The target is a cell division inhibitor from Pseudomonadota.

Target sequence: MPVLEKTTLIKGRSCAEVFDFCLEGANFPKIFPEPVTPLGKIDIADLRIEQGREFRFRHWMFGFIPANWTVRIREVKDSQHFIDEMVKGPLSAFRHEHLVKAAEGGTLYTDRVTYRAIGGALLERLFVNAYMNRIFEARHRNMQQLLDVVA

Starting binder sequence: MDELDKIADQFKDKLPQAILDIFKEFFEFAAGYPKKHAIRFFSILYDMFKDLDPNIADLSQEVANYYKNLN

The predicted pose of the binder on its target:
Amino acid sequence: MPVLEKTTLIKGRSCAEVFDFCLEGANFPKIFPEPVTPLGKIDIADLRIEQGREFRFRHWMFGFIPANWTVRIREVKDSQHFIDEMVKGPLSAFRHEHLVKAAEGGTLYTDRVTYRAIGGALLERLFVNAYMNRIFEARHRNMQQLLDVVA
Amino acid sequence: MDELDKIADQFKDKLPQAILDIFKEFFEFAAGYPKKHAIRFFSILYDMFKDLDPNIADLSQEVANYYKNLN
Repeated sequence: MPVLEKTTLIKGRSCAEVFDFCLEGANFPKIFPEPVTPLGKIDIADLRIEQGREFRFRHWMFGFIPANWTVRIREVKDSQHFIDEMVKGPLSAFRHEHLVKAAEGGTLYTDRVTYRAIGGALLERLFVNAYMNRIFEARHRNMQQLLDVVA
Repeated sequence: MDELDKIADQFKDKLPQAILDIFKEFFEFAAGYPKKHAIRFFSILYDMFKDLDPNIADLSQEVANYYKNLN
């Protein structure tokens, strides 16, 4: 299964600060580079990431193509990582690790994604890989814009 | 010959036919949407591939430009 791993430095922030930002589900639409909307009746004040919790949302691919996701939080290790996994969605498998590690000048934030496209054809994987890469690159730029402490 | 198919066929010496066939399927898909969505779709394909495969990126840009110039 393909693995995509992206790491960026979040300047002037501790692991606890970056991790706490990621654990707040209301922050997901702020960093995701395409529209995402929650599915079902939700309280926006109650979107905290917790182990065992499920979240349903719609991702508007390319801004106009709806894809519905159900993800479950498999593991939360405070100020270290959390892992979510697709229960239902547009891929055949999707596992997402969110990792933080202390570094000089701030926190290294890593997204590690293991996934499998439904078709499995090599050419389909090429386009899916390119799209995923673009999404996670933009996600990291948005996180830096929101979180970096500029001296 | 459809204008979009002609654009794809200009890349026959630069891209495998399997890639060109995928773009022709994208043309059929995009025909079901307003041109603003087609422009967005192919512009995003350009951005996805500009640093990975310049021929796929160039084809994507040519198609986006075709839609931008439609009346």

All structures were modelled, and all effects on binding were predicted from them rather than measured.

## Positions 18, 33, 41 and 48

The first mutant of the binder had methionine in place of Ala18, asparagine in place of Tyr33, tryptophan in place of Phe41 and leucine in place of Met48. It was a much poorer predicted binder than its parent, the starting design. Ala18 had grazed target Leu123, Tyr33 and Phe41 had lain against target Phe64, and Met48 had reached target Phe62, Ala130, Tyr131 and Arg134. The mutant could not be placed reliably, and no single replacement could be blamed.

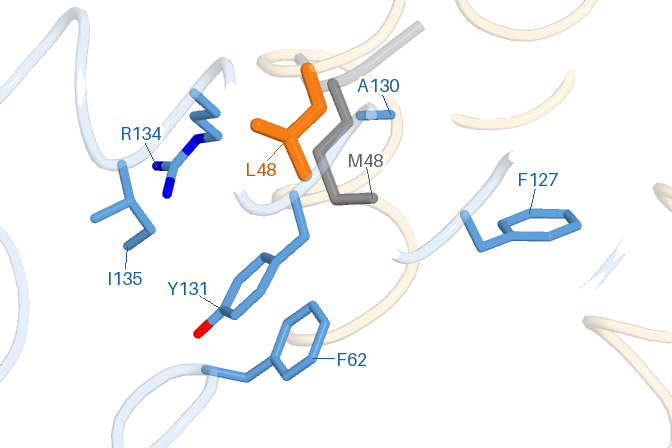
Leucine (orange) in place of Met48 (gray), overlaid on the parent's pose, with target Phe62, Ala130, Tyr131 and Arg134 (blue). These views use one predicted model apiece and draw its polar contacts as dashes; only those that persist from model to model count as bonds in the text.

## Position 52

With lysine in place of Leu52, predicted binding was stronger, and this mutant became the parent. The loop leucine had rested on target Ala130, whereas lysine only brushed target Ala130 and Asn133. Binder Met48 also lost target Phe62. A long side chain with a polar tip may suit this partly polar edge.

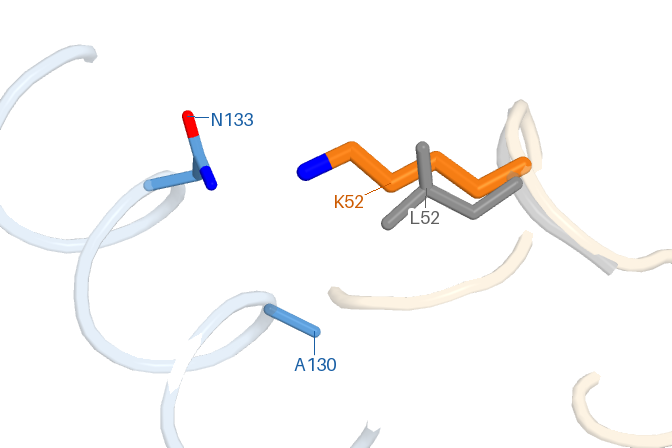
Lysine in place of Leu52, beside target Ala130 and Asn133.

## Position 47

Arginine in place of Asp47 was expected to hurt. The aspartate, on helix 3, had formed a salt bridge with target Arg134. The replacement put like charges together instead, which probably explained the decline.

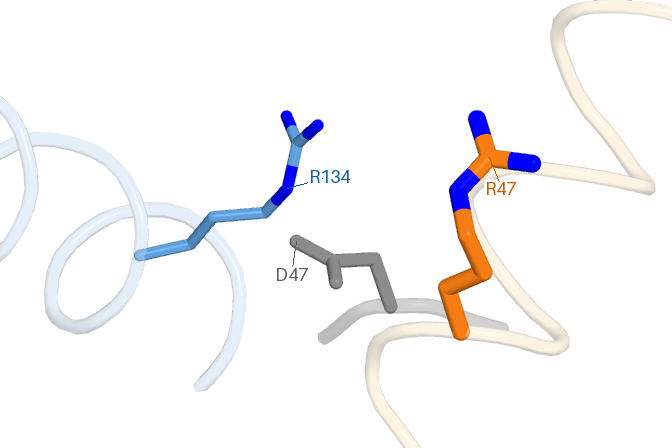
Arginine in place of Asp47, with target Arg134.

## Positions 37 and 41

Isoleucine in place of His37, together with methionine in place of Phe41, was predicted to be strongly deleterious. Both original helix 3 rings had met target Phe64, and Phe41 also met target Phe62. Lost aromatic packing was a plausible cause, but the mutant gave no dependable complex to inspect.

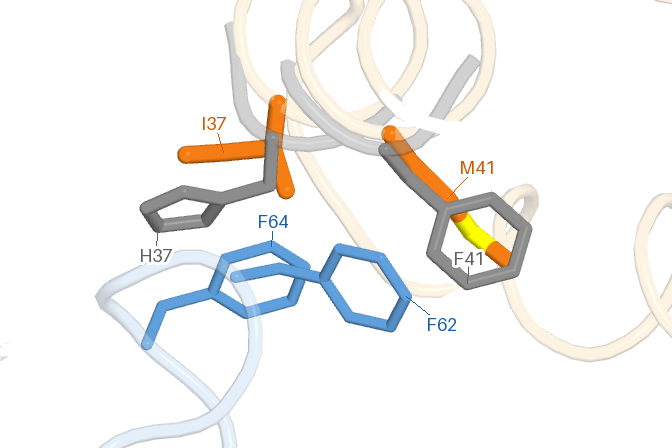
Isoleucine in place of His37 and methionine in place of Phe41, with target Phe62 and Phe64.

## Position 41

On its own, tryptophan in place of Phe41 made predicted binding much weaker. Phenylalanine had fitted against target Phe62 and Phe64, while the mutant found no convincing orientation. Aromatic character was apparently not enough, perhaps because the indole was too large.

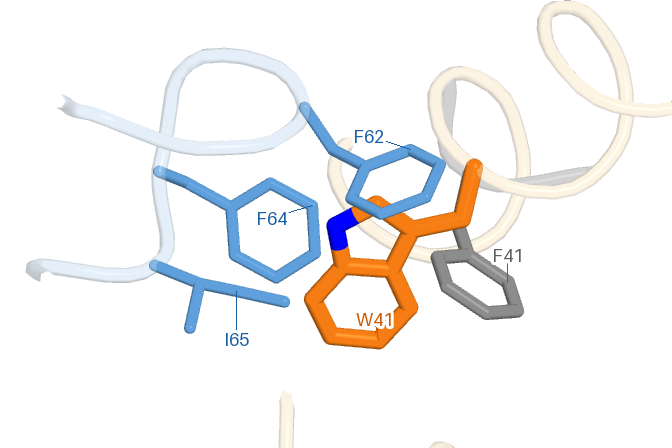
Tryptophan in place of Phe41, overlaid on the parent's pose, with target Phe62, Phe64 and Ile65.

## Positions 31 and 37

The mutant with glutamate in place of Ala31 and glutamine in place of His37 was a better predicted binder, and both replacements were kept. Position 31, on helix 2, had no lasting target contact either way, and glutamine lay against target Phe64 as histidine had. Binder Phe26 gained target Leu123 and binder Ile56 gained target Leu126, while binder Leu45 lost target Phe127. That shift in hydrophobic packing may have helped, though it could not be assigned to either replacement.

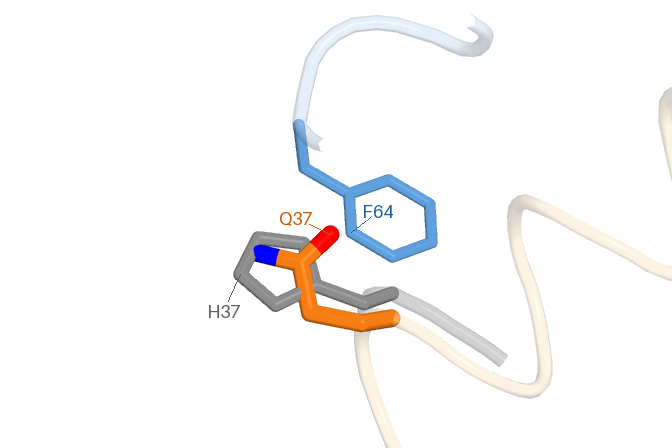
Glutamine in place of His37, with target Phe64.

## Positions 37 and 52

Putting histidine in place of Gln37 and leucine in place of Lys52 weakened predicted binding. Histidine still met target Phe64, and leucine settled back onto target Ala130 without lysine's light touch on Asn133. On helix 2, Ile19 shifted from target Leu126 to Leu123, Ile22 lost target Leu122, and Phe26 lost target Leu123, suggesting a less favorable seating.

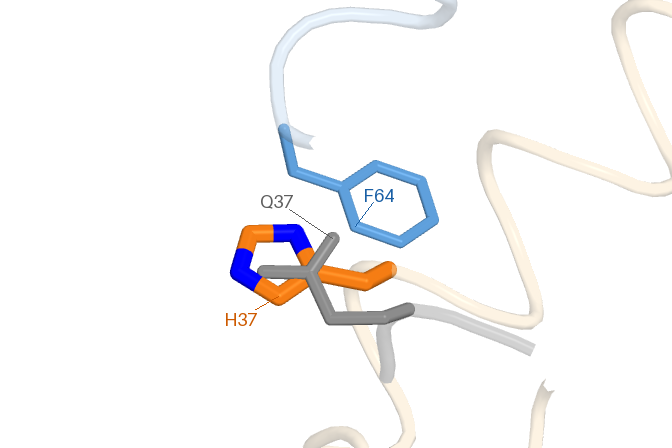
Histidine in place of Gln37, with target Phe64.

## Position 26

Tryptophan in place of Phe26 was expected to hurt considerably. From helix 2, phenylalanine had spanned target Leu123 and Phe127, but tryptophan kept only Phe127. Binder Ile22 also lost target Leu122, and binder Ile56 lost target Leu126, as though the bulkier ring had disturbed its neighbors.

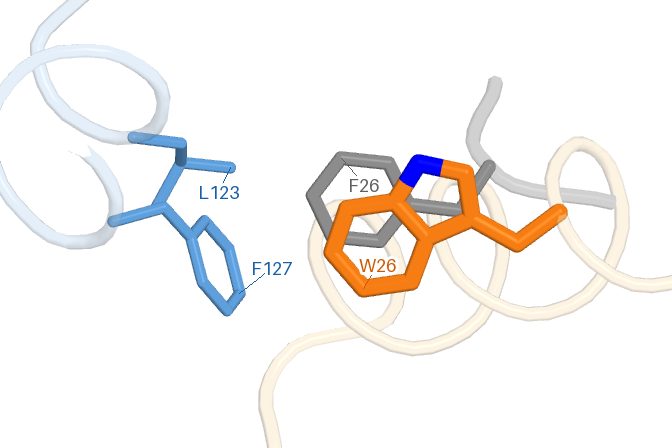
Tryptophan in place of Phe26, with target Leu123 and Phe127.

## Positions 26, 33, 40 and 56

Next came tyrosine in place of Phe26, leucine in place of Tyr33, lysine in place of Arg40 and arginine in place of Ile56. Predicted binding was far weaker, and no trustworthy complex emerged. Arg40 had hydrogen-bonded to the backbone of target Phe62 and, like Tyr33, touched target Phe64. Phe26 and Ile56 had covered hydrophobic parts of the target helix, where a hydroxyl or a charge could be costly to bury. The individual effects remained unresolved.

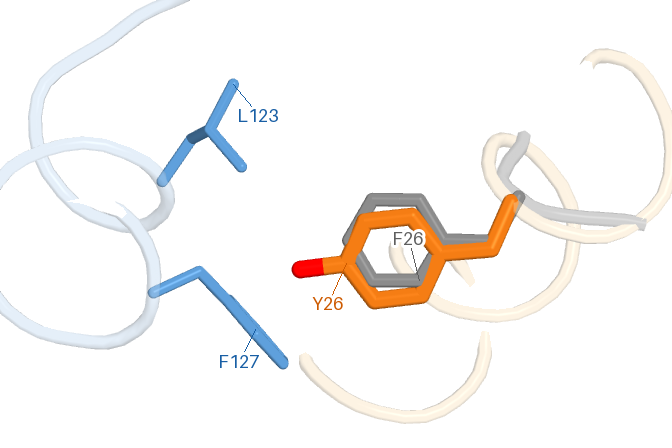
Tyrosine in place of Phe26, overlaid on the parent's pose, with target Leu123 and Phe127.

## Position 33

Aspartate in place of Tyr33 gave a much poorer predicted binder. The loop tyrosine had leaned on target Phe64, and the mutant's placement was uncertain. A short, charged side chain was presumably a poor partner for that nonpolar ring.

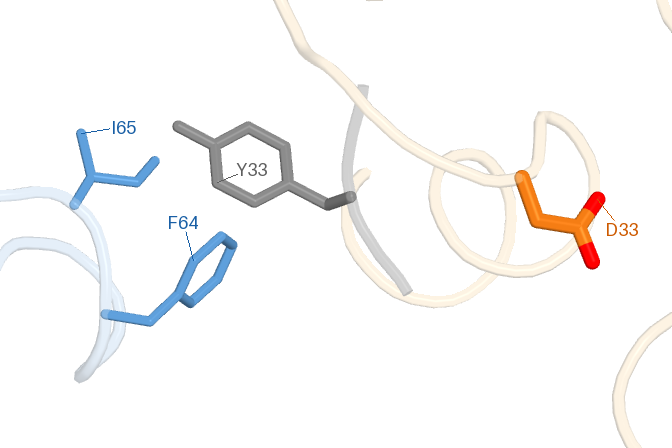
Aspartate in place of Tyr33, overlaid on the parent's pose, with target Phe64 and Ile65.

## Position 62

Lysine in place of binder Glu62 was predicted to be beneficial and was carried forward. Neither side chain at this helix 4 position engaged the target consistently, so the contacts did not explain the gain from reversing the charge.

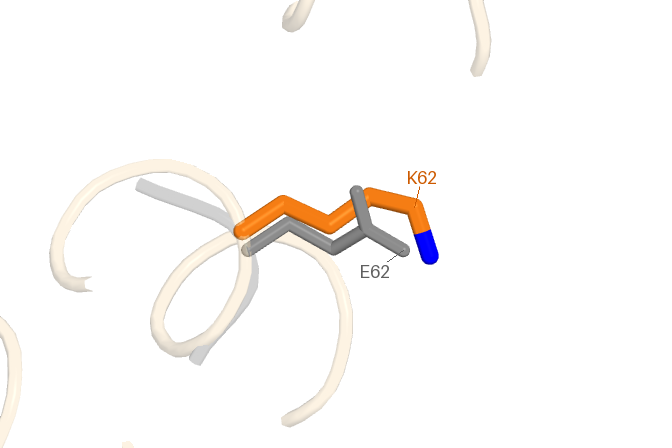
Lysine in place of binder Glu62, with no target residue near enough to draw.

## Histidine at position 37

Tried alone, histidine in place of Gln37 was predicted to be deleterious. Both side chains met target Phe64, and binder Phe29 even gained a contact with that ring. Glutamine was thus preferred in this parent, for no reason evident in the contacts.

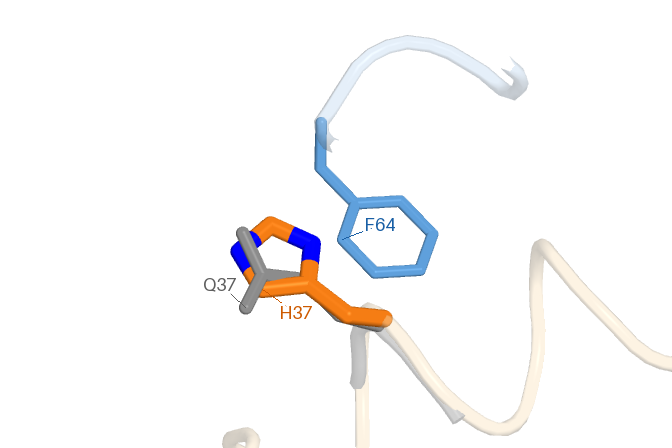
Histidine in place of Gln37, beside target Phe64.

## Phenylalanine at position 37

With phenylalanine in place of Gln37, the mutant was expected to be a much weaker binder. Contact with target Phe64 persisted, but binder Arg40, a helical turn away, lost its packing against target Phe62. A rigid ring may fit here less easily than a flexible amide.

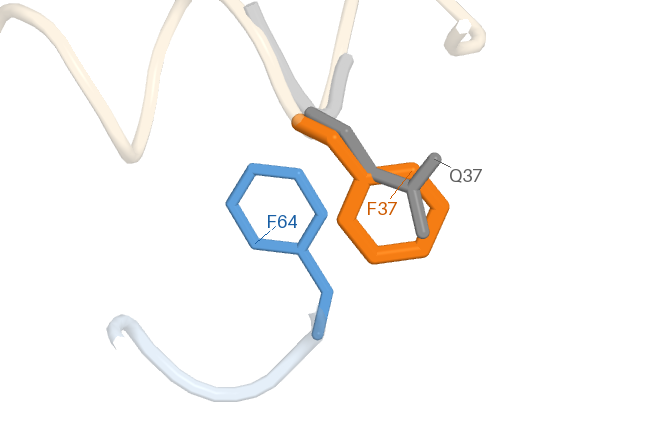
Phenylalanine in place of Gln37, with target Phe64.

## Position 22

Predicted binding was weaker with tyrosine in place of Ile22. This helix 2 position kept target Leu123 and Phe127 but exchanged target Leu122 for Glu124. Binder Ile19 moved from target Leu126 to Leu123, and binder Ile56 also lost Leu126. The larger side chain seemed to compromise coverage of the target's leucines.

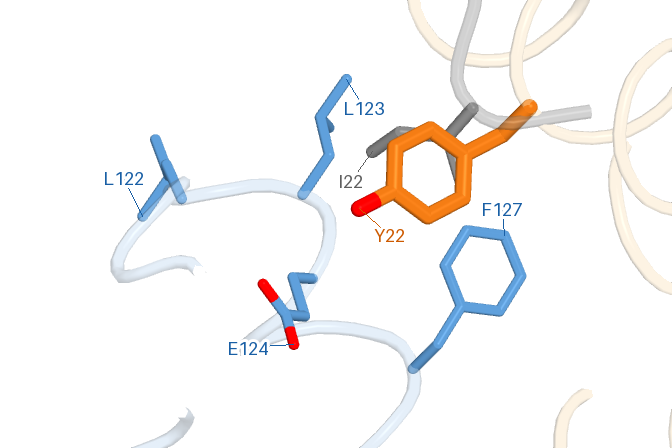
Tyrosine in place of Ile22, with target Leu122, Leu123, Glu124 and Phe127.

## Positions 32, 37, 58 and 63

This mutant combined lysine in place of Gly32, histidine in place of Gln37, glutamate in place of Asp58 and isoleucine in place of Val63. It was expected to be a stronger binder and became the parent. Only position 37 touched the target steadily, at Phe64 both before and after. Since histidine alone had been unfavorable, the gain probably depended on the other replacements. All of those put better helix formers into helices 2 and 4, but none was tested separately.

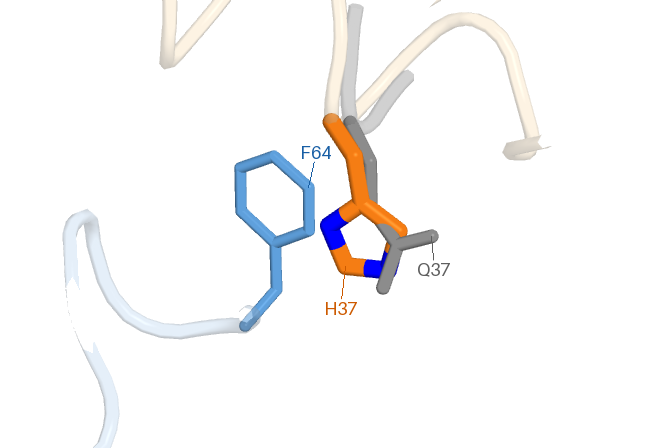
Histidine in place of Gln37, next to target Phe64.

## Positions 22, 29, 41 and 56

Histidine in place of Ile22, aspartate in place of Phe29, leucine in place of Phe41 and methionine in place of Ile56 were together expected to hurt severely. The original residues had covered much of the target's nonpolar surface, including its Phe62, Phe64, Ile65, Leu122 and Leu126. No credible binding mode remained. Polar groups at positions 22 and 29 were plausible causes, as was removing the ring at 41.

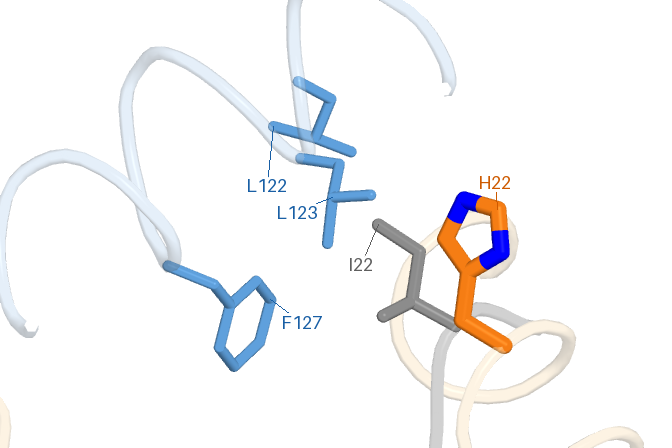
Histidine in place of Ile22, overlaid on the parent's pose, with target Leu122, Leu123 and Phe127.

## Position 48

Tyrosine in place of Met48 was predicted to be highly deleterious. Methionine had reached from helix 3 to nestle among target Ala130, Tyr131 and Arg134. The mutant had no well-defined placement, perhaps because a stiff phenol could not follow the same path.

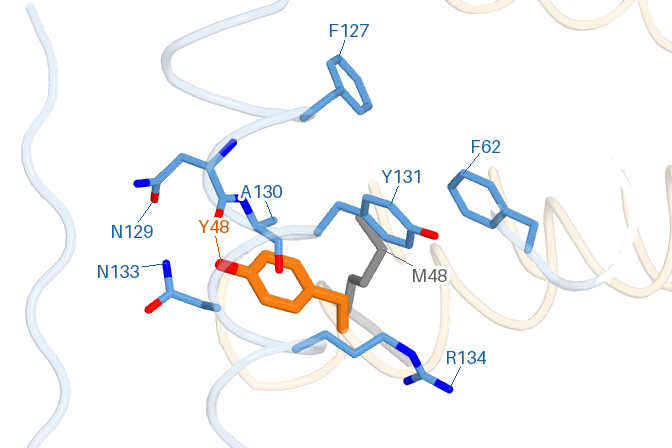
Tyrosine in place of Met48, overlaid on the parent's pose, with target residues including Ala130, Tyr131 and Arg134.

## Threonine at position 52

Threonine in place of Lys52 produced a far poorer predicted binder. Lysine's glancing contacts with target Ala130 and Asn133 disappeared. A short, branched residue may lack the reach or strain the loop, but such light contacts hardly explained so large an effect.

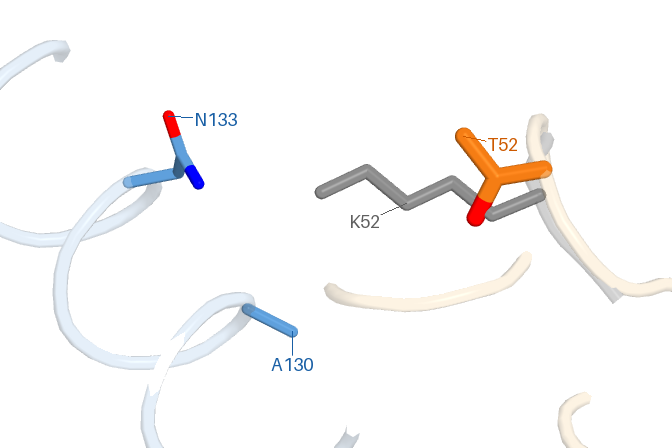
Threonine in place of Lys52, with target Ala130 and Asn133.

## The resulting design

The best design was the mutant made at positions 32, 37, 58 and 63, a far better predicted binder than the start. It carried Glu31, Lys32, Lys52, Glu58, Lys62 and Ile63, with position 37 back at its original histidine.

Final binder sequence: MDELDKIADQFKDKLPQAILDIFKEFFEFAEKYPKKHAIRFFSILYDMFKDKDPNIAELSQKIANYYKNLN

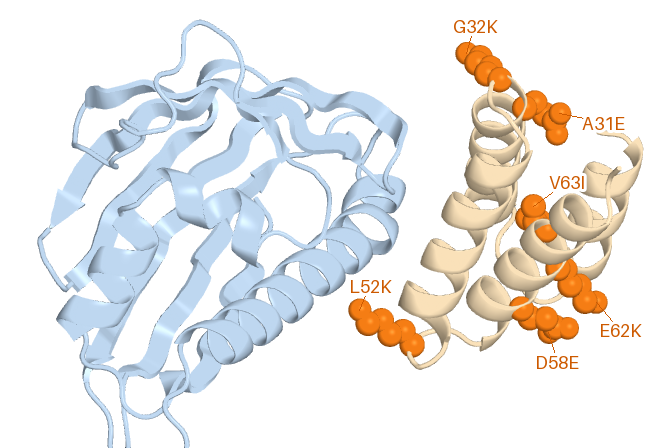
The final complex, with the target pale blue, the binder pale orange and side chains that differ from the start as orange spheres.

## What the target wants

The predictions favored a closely fitted hydrophobic face. Binder Ile19, Ile22, Phe23, Phe26, Phe49 and Ile56 covered target Leu122, Leu123, Leu126 and Phe127, while the rings of binder Phe29, Tyr33 and Phe41 met target Phe62, Phe64 and Ile65. Binder Ile44 and the flexible Met48 added packing around target Arg134. The favored designs also kept binder Asp47 paired with that arginine, and binder Arg40 bonded to the backbone of target Phe62.

At the binder's edges, the predictions favored lysine at 52 and, in direct comparisons, glutamine at 37, although histidine was tolerated. Most retained replacements lay outside the interface. The changes to avoid, by these predictions, were bulkier rings at 22, 26, 41 and 48, phenylalanine at 37, aspartate at 33, threonine at 52, and a positive charge at 47 facing target Arg134.